Q: The target is a bacterial MarR/EmrR family transcriptional regulator.
Target sequence: MTGAAFDEVIHAPNRLQICSMLAAVDSMEFSVVREALGVSDSVLSKHVKVLQEAQYASVTKVRRRAWLALTPTGRKALAGHIGELRRIVKQAEADR
Starting antibody Fv, heavy and light chains: VH: EVQLQQSGAELVRPGALVKLSCKASGFTDALDIIHWVKQRPEQGLELIGWILMFLGTTIYDPKFQDKASITADTSSNTAYLQLSSLTSEDTAVYYCARSLGAVMDYWGQGTTLTVSS VL: DIKMTQSPSSMSASLGESVTITCKASRDVGIYLSWYQQKPWKSPKTLIYYANKLMDGVPSRFSGSGSGQDYSLTISSLESDDTATYYCLQRKQFPITFGSGTKLELK

Predicted starting complex, target first:
């Protein structure tokens, strides 16, 4: 059984940033995430859809505003992925 | 043992720039997040923003977006808060606090910043 | 932004009494409510997370309750060491916001 969980859905540059931004709160408005990433609505929507299809993120619409959140599954997957990235970096540093 | 050690007190002039540090030790979790919190006696506690230590991903409260810059050095496990264009409104105690997921579970001792002409 | 309103802003109580501090959110914050204690000249300390879960090492005389928009911190059997300012914090929605604080003093 492997102890590491590299996750290709999360590892895409924009999706990694989205998941990381959502880690400290339950939800964040779509527009806040978009501005922080510096991308268009359509680019952000595409990445959010991929995260939704993986069951890592949810979208809630309240009063014409969209709110993004990581699901419990998404939070666990992010933690596993970051843990694997740390392992890879530690290995590379030890080999120097 | 988990510890957050912050840099010492600063006395600076208006218009200057300061960089405060928060060295984390004893943390081994992949999702360590460091928050920076400002406290003035009459204003209570205000979140400035936070950084996911390993990746360097940051988020700022809009009130601080043009004032603050948060960075991290993963090799020394240290987070930094840089404050620019200092005014008397920036005189405060600044705390770093670690969270793992939902919970701020460890706080640094605070750094006093005094902005005086 | 979700506004967190604490009541009272200050209070006095005697050793051994029970006190209750309240925190009202301008919107539903669910379980994403925490309580912090800050003793004079000290950094904050986390007491309660997820509205009612005690942090390790926090005495059981501290308890949190509430849901939706209305939350309370109760300190039973007040001790002199409980002199502090107490803050609530919500992390339901970004930006994360604190309550204005409740200063508790012993008579």
């Amino acid at each position: 059984m492997t102890g590491a969980a590299f996750d290709e859905v999360i590892h895409a540059p924009n999706r990694l940033q989205i998941c990381s931004m959502l880690a400290a709160v339950d939800s964040m408005e779509f527009s806040v995430v978009r501005e922080a990433l510096g991308v268009s609505d359509s680019v952000l929507s595409k990445h959010v859809k991929v995260l939704q299809e993986a069951q890592y993120a949810s979208v809630t619409k309240v009063r014409r505003r969209a709110w993004l959140a990581l699901t419990p599954t998404g939070r666990k997957a992010l933690a596993g992925h970051i843990g694997e990235l740390r392992r890879i970096v530690k290995q590379a540093e030890a080999d120097r | 043992e988990v510890q957050l050690q912050q840099s010492g007190a600063e006395l600076v002039r208006p218009g200057a720039l300061v960089k405060l540090s928060c060295k984390a030790s004893g943390f081994t979790d992949a999702l360590d997040i460091i928050h920076w919190v400002k406290q003035r006696p009459e204003q209570g506690l205000e979140l400035i923003g936070w950084i996911l230590m390993f990746l360097g991903t940051t988020i700022y409260d809009p009130k601080f977006q043009d004032k603050a810059s948060i960075t991290a050095d993963t090799s020394s496990n240290t987070a930094y808060l840089q404050l620019s264009s200092l005014t008397s409104e920036d005189t405060a105690v600044y705390y770093c606090a670690r969270s793992l997921g939902a919970v701020m579970d460890y706080w640094g001792q605070g750094t006093t910043l005094t902005v005086s002409s | 932004d979700i506004k967190m309103t604490q009541s009272p802003s200050s209070m006095s109580a005697s050793l051994g009494e029970s006190v209750t501090i309240t925190c009202k959110a301008s919107r539903d914050v669910g379980i994403y409510l925490s309580w912090y204690q800050q003793k004079p000249w000290k950094s904050p300390k986390t007491l309660i997370y997820y509205a009612n879960k005690l942090m390790d090492g926090v005495p059981s005389r501290f308890s949190g309750s509430g849901s939706g928009q209305d939350y309370s911190l109760t300190i039973s059997s007040l001790e002199s060491d409980d002199t502090a300012t107490y803050y609530c914090l919500q992390r339901k929605q970004f930006p994360i916001t604190f309550g204005s604080g409740t200063k508790l003093e012993l008579k």
Every structure and outcome discussed here is computed, not measured in a laboratory. Residues are numbered sequentially along each chain. The starting antibody is the first baseline. One design makes three edits to it: heavy F54L in CDR-H2, heavy G101F in CDR-H3 and light K92V in CDR-L3. What did the old residues touch, and how does the design fare?

A: Heavy F54 lies against the target's I82, L85, R86 and V89, while heavy G101 only grazes A23 and A24. Light K92 forms a salt bridge with the target's D26 and hydrogen bonds with S27. The design comes out far behind in the prediction, so the baseline stays. L54 keeps only I82, F101 reaches R75, and V92 loses the salt bridge. A smaller side chain at 54 and a lost charge at 92 probably both hurt, but the edits came together and can't be ranked.

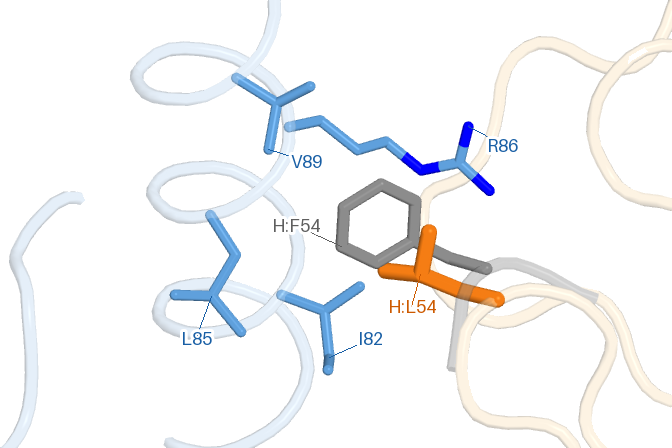
Heavy F54L, with the old side chain gray, the new one orange and the target's I82, L85, R86 and V89 blue. Each close-up shows one of several predicted models, with close polar atoms joined by dashes; the description keeps to bonds found in a majority of the models.

Q: What about light K92T alone, replacing the lysine that pairs with the target's D26?

A: It comes out behind in the prediction, and the baseline is unchanged. T92 still touches D26 and keeps its hydrogen bonds to S27, but the salt bridge is gone. Threonine is polar but uncharged, so the likely loss is the attraction between lysine and the acidic D26.

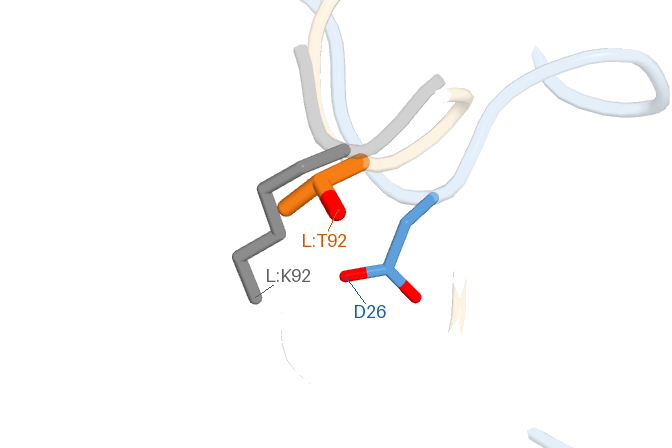
Light K92T beside the target's D26.

Q: The next design combines heavy W50Y in CDR-H2, light R27Y in CDR-L1 and light F94Y in CDR-L3. W50 touches the target's A24, R27 sits near the like-charged R65, and F94 rests on V25, M28 and V32, with a backbone hydrogen bond to S27. Does the trio change anything?

A: Hardly: the three edits together are predicted to be tolerated, with affinity about level, and the baseline is kept. Y50 gains a hydrogen bond to the backbone of the target's M21, Y27 touches V62, and Y94 keeps V25, M28 and the S27 bond but loses V32. Tyrosine at 94 is still a large aromatic, which may be why so much of that contact survives. Gains and losses could be cancelling out among the three.

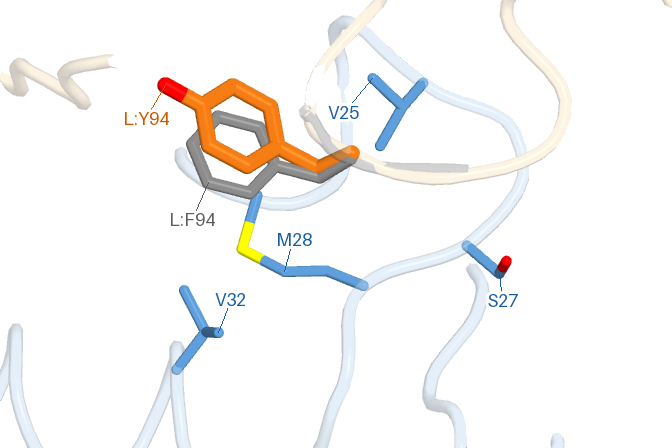
Light F94Y with the target's V25, S27, M28 and V32.

Q: And light F94L by itself, at that same position?

A: Predicted affinity falls, and the baseline stands. L94 touches only the target's M28; contact with V25 and V32 disappears, as does the backbone hydrogen bond to S27. Leucine is greasy but smaller than phenylalanine and not aromatic, so it probably fills this patch less well.

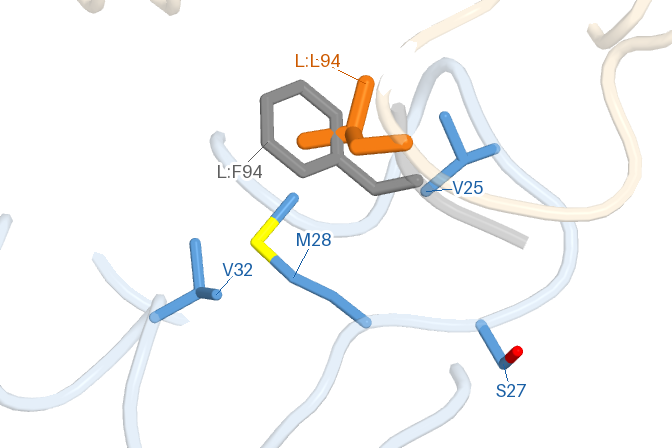
Light F94L with the target's V25, S27, M28 and V32.

Q: Light R91Q, also in CDR-L3, replaces an arginine whose backbone hydrogen-bonds with the backbone of the target's D26. What happens?

A: The edit is predicted to be tolerated, with no real change, so the baseline remains. Q91 keeps the D26 bond and adds one from its side chain to the backbone of the target's A24. The bond that persists belongs to the backbone, which may explain why the side chain can change so freely here.

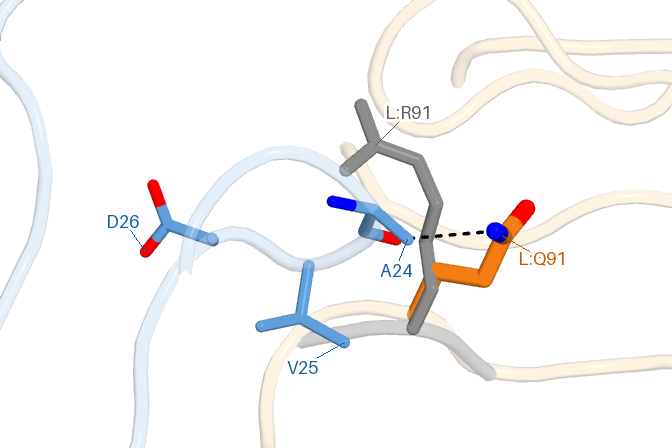
Light R91Q with the target's A24, V25 and D26.

Q: Now a heavy-chain pair: D29N in CDR-H1 and T57W in CDR-H2. D29 makes a backbone hydrogen bond to the target's R86; T57 hydrogen-bonds to Q17 and touches S20 and M21. How does the design do?

A: Predicted affinity falls sharply, and the baseline holds. N29 is left with a glancing contact to R86. W57 spreads over the target's L16, Q17 and S20, but neighbouring heavy L52 loses S20 and heavy L55 loses I82. Tryptophan is far bulkier than threonine and may crowd those neighbours, though the pair doesn't show which edit costs more.

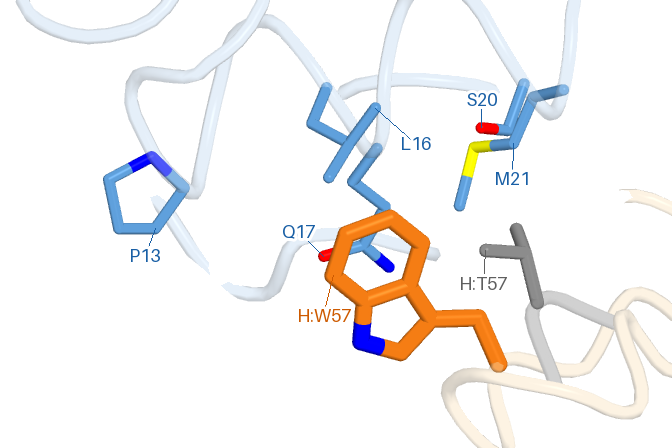
Heavy T57W with the target's P13, L16, Q17, S20 and M21.

Q: Suppose heavy F54L and light F94L are combined, trimming an aromatic on each chain. F54 covers the target's I82, L85, R86 and V89; F94 covers V25, M28 and V32. What then?

A: The design comes out far behind in the prediction, and the baseline stays. L54 retains I82 and R86, while L94 retains V25 and M28 but not the S27 bond. Light F94L alone gave a smaller predicted loss, so heavy F54L probably adds its own cost, again consistent with leucine covering less surface.

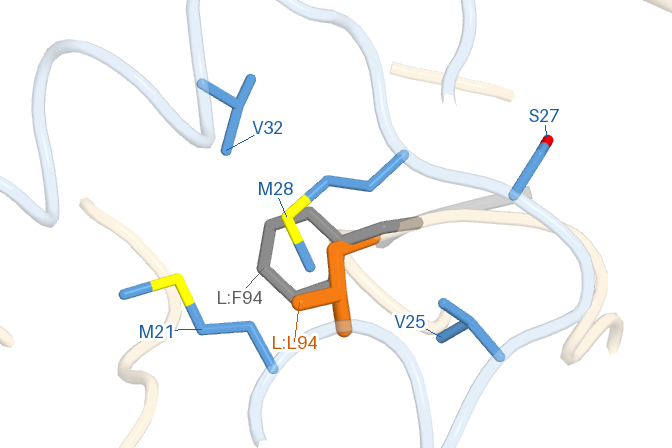
Light F94L with the target's M21, V25, S27, M28 and V32.

Q: Another design takes heavy G101S, light K92P and light F94G. The old glycine only grazes the target's A23 and A24, K92 pairs with D26, and F94 lies on V25, M28 and V32. Where does it land?

A: It lands behind in the prediction, so the baseline is retained. S101 grazes the target's R75, P92 barely reaches S27 and M28, and G94 has no lasting contact. The design gives up both the lysine's charge and the phenylalanine's bulk, a plausible reason for the drop, though the shares can't be separated.

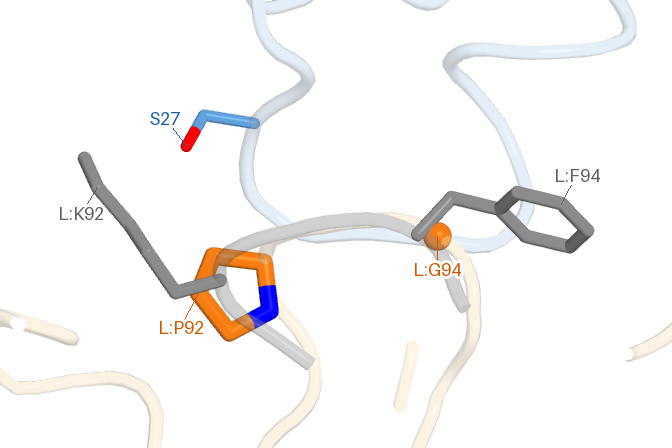
Light F94G and K92P near the target's S27, with the old binder laid onto the new pose.

Q: Heavy I59N puts a polar residue at the end of CDR-H2, where I59 touches the target's M21 and M28. How is it predicted to behave?

A: It is predicted to be advantageous, and the baseline now carries N59. The asparagine drops M28 but keeps M21, adding a hydrogen bond from its side chain to the M21 backbone. That polar contact may repay the lost greasy one.

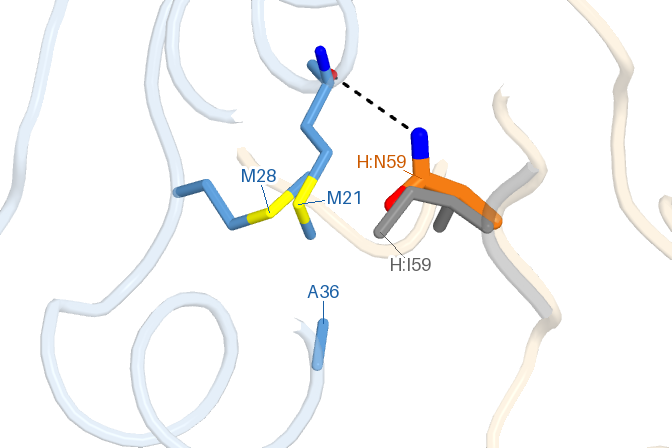
Heavy I59N with the target's M21, M28 and A36.

Q: On that new baseline, take heavy L31A, heavy F54L and light F94Y. L31 touches the target's L78 and A79, F54 covers I82, L85, R86 and V89, and F94 holds V25, M28, V32 and the S27 bond. What is the result?

A: Predicted affinity drops by a large margin, and the N59 baseline stays. The model can't place this antibody with confidence, so there are no new contacts to interpret. Two greasy side chains on the heavy chain shrink at once, which may weaken its hold, but no single edit can be blamed.

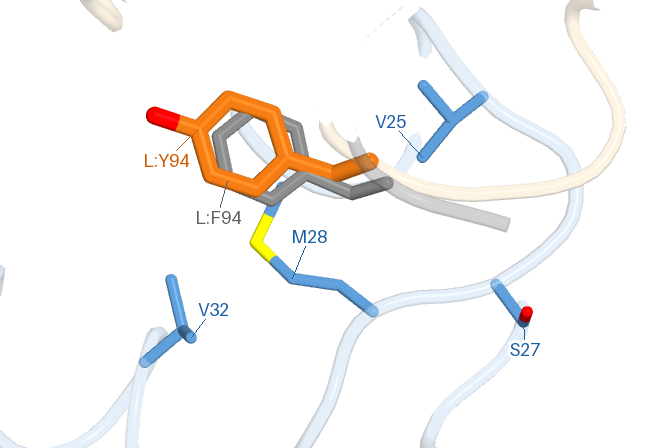
Light F94Y with the target's V25, S27, M28 and V32.

Q: Next come heavy I33Y in CDR-H1 and heavy L100D in CDR-H3. I33 rests on the target's A23 and A24, whereas L100 has no lasting contact. Does the pair matter?

A: It comes out ahead in the prediction, so Y33 and D100 join N59 in the baseline. Y33 still covers A23 and A24, and its side chain now hydrogen-bonds to the backbone of the target's S20. D100 touches nothing, but unedited heavy D32 gains a salt bridge with R86. Tyrosine offers both an aromatic face and a polar group, a likely help, though L100D's share is unknown.

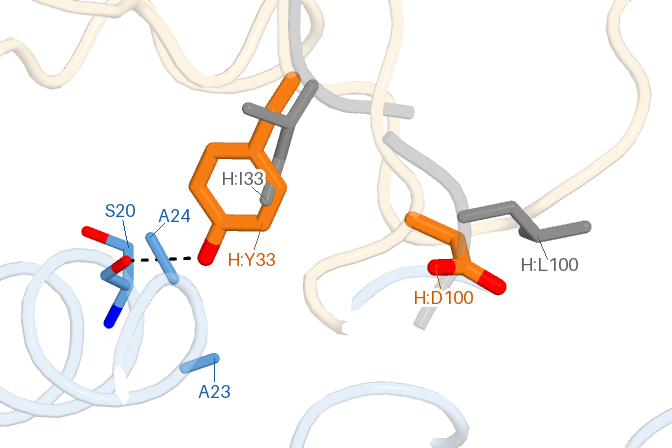
Heavy I33Y and L100D with the target's S20, A23 and A24.

Q: What if heavy Y33 becomes W, together with light R91K? Y33 holds the target's S20, A23 and A24; R91 has its backbone bond with D26.

A: The design falls behind in the prediction, and the baseline keeps Y33 and R91. W33 still lies on A23 and A24 but loses the bond to S20, while K91 keeps the D26 bond. Tryptophan lacks tyrosine's hydroxyl, which may account for the loss.

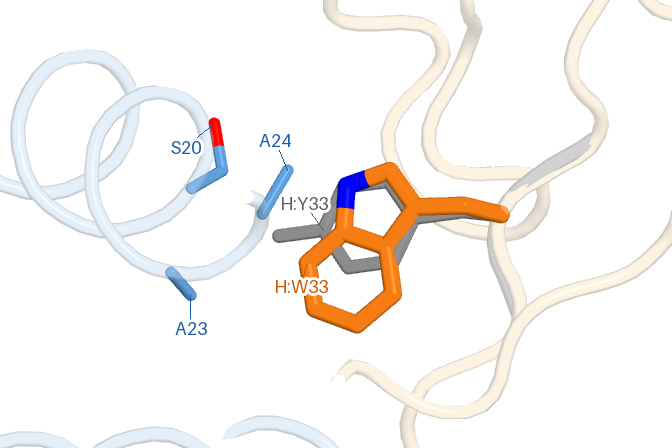
Heavy Y33W with the target's S20, A23 and A24.

Q: Three more edits: heavy D32Y in CDR-H1, heavy N59I, and light I96P in CDR-L3. D32 has its salt bridge with the target's R86, N59 touches M21, and I96 touches V25. How do they fare together?

A: Predicted affinity falls, and the baseline is unchanged. Y32 merely brushes R86, I59 touches both M21 and M28, and P96 stays on V25. Losing the acid opposite a basic arginine is the likeliest cost, but this design alone can't prove it.

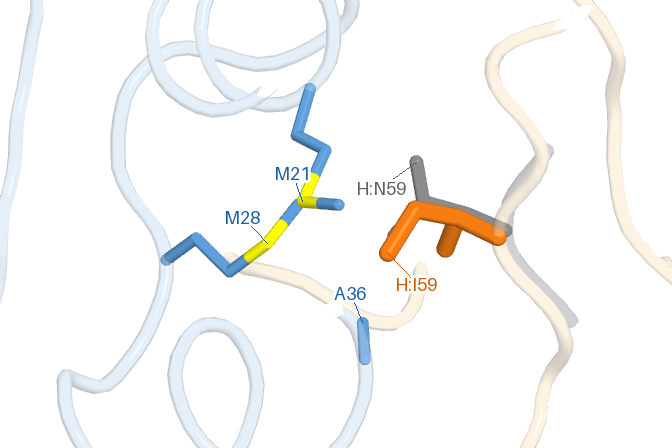
Heavy N59I with the target's M21, M28 and A36.

Q: Then what does heavy D32Y do alone, removing the partner of the target's R86?

A: It is predicted to be strongly damaging, so D32 stays in the baseline. Y32 has no lasting contact, and although heavy D29 regains its backbone bond to R86, that doesn't compensate. An uncharged tyrosine can't replace the salt bridge, the probable reason for the fall.

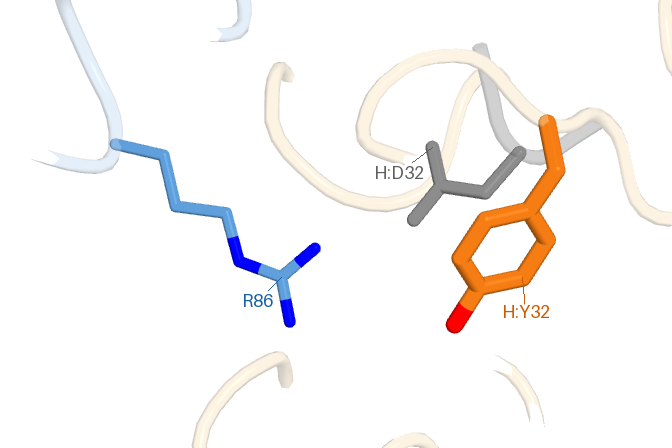
Heavy D32Y with the target's R86.

Q: Consider heavy L52F and N59I, both in CDR-H2, with light M55L in CDR-L2. L52 barely meets the target's S20, N59 touches M21, and M55 touches nothing. What does the prediction say?

A: The design comes out ahead, and all three edits enter the baseline. F52 now reaches S20 and I82, I59 touches M21 and M28, and L55 on the light chain still has no contact. The larger aromatic at 52 probably helps by covering more greasy surface, but the edits weren't tested apart.

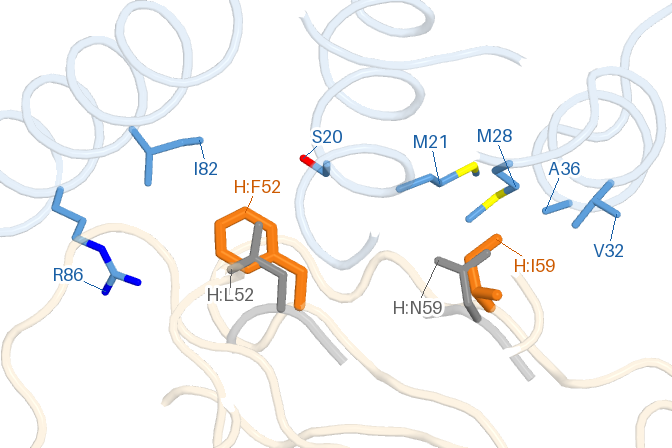
Heavy N59I and L52F with the target's S20, M21, M28, V32, A36, I82 and R86.

Q: Which design leads overall, and how does it differ from the start?

A: This last one, with predicted affinity far above the starting antibody's. It carries heavy I33Y, L52F and L100D and light M55L; heavy 59 is isoleucine again.
Final antibody Fv, heavy and light chains: VH: EVQLQQSGAELVRPGALVKLSCKASGFTDALDYIHWVKQRPEQGLELIGWIFMFLGTTIYDPKFQDKASITADTSSNTAYLQLSSLTSEDTAVYYCARSDGAVMDYWGQGTTLTVSS VL: DIKMTQSPSSMSASLGESVTITCKASRDVGIYLSWYQQKPWKSPKTLIYYANKLLDGVPSRFSGSGSGQDYSLTISSLESDDTATYYCLQRKQFPITFGSGTKLELK

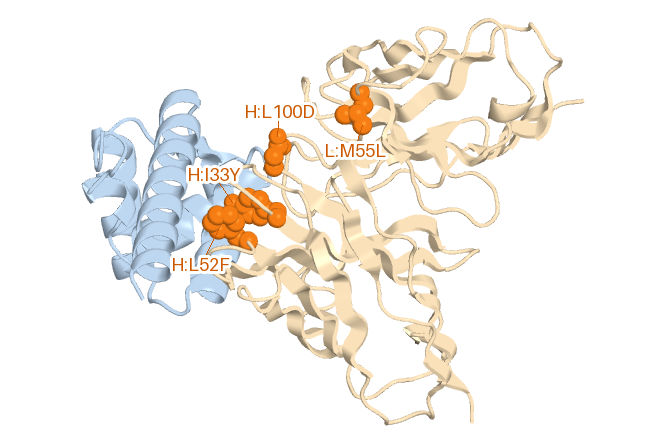
The whole final complex, target pale blue and binder pale orange, with the side chains that differ from the start as orange spheres.

Q: What, then, does this target want from a binder?

A: The predictions favor a heavy chain that covers the greasy helical surface. Position 54 should keep a large aromatic over I82, L85 and R86; leucine appeared only in designs that fell far behind, though never alone. Position 33 suits tyrosine, which covers A23 and A24 and bonds to S20. Phenylalanine at 52 looks promising but was tested only in company. Position 59 accepts asparagine or isoleucine, depending on its surroundings.

Heavy D32 is best left acidic near the target's R86, even though their salt bridge isn't among the final model's clear contacts. Tryptophan at 57 is a risk, seen only alongside D29N.

On the light chain, K92 should keep its positive charge facing D26, and 94 wants a large aromatic against V25 and M28. Phenylalanine is the safest choice there; tyrosine was tolerated in one combination. Position 91 is more forgiving, since glutamine made no real difference. Above all, avoid shrinking the aromatics or removing the charges that face D26 and R86.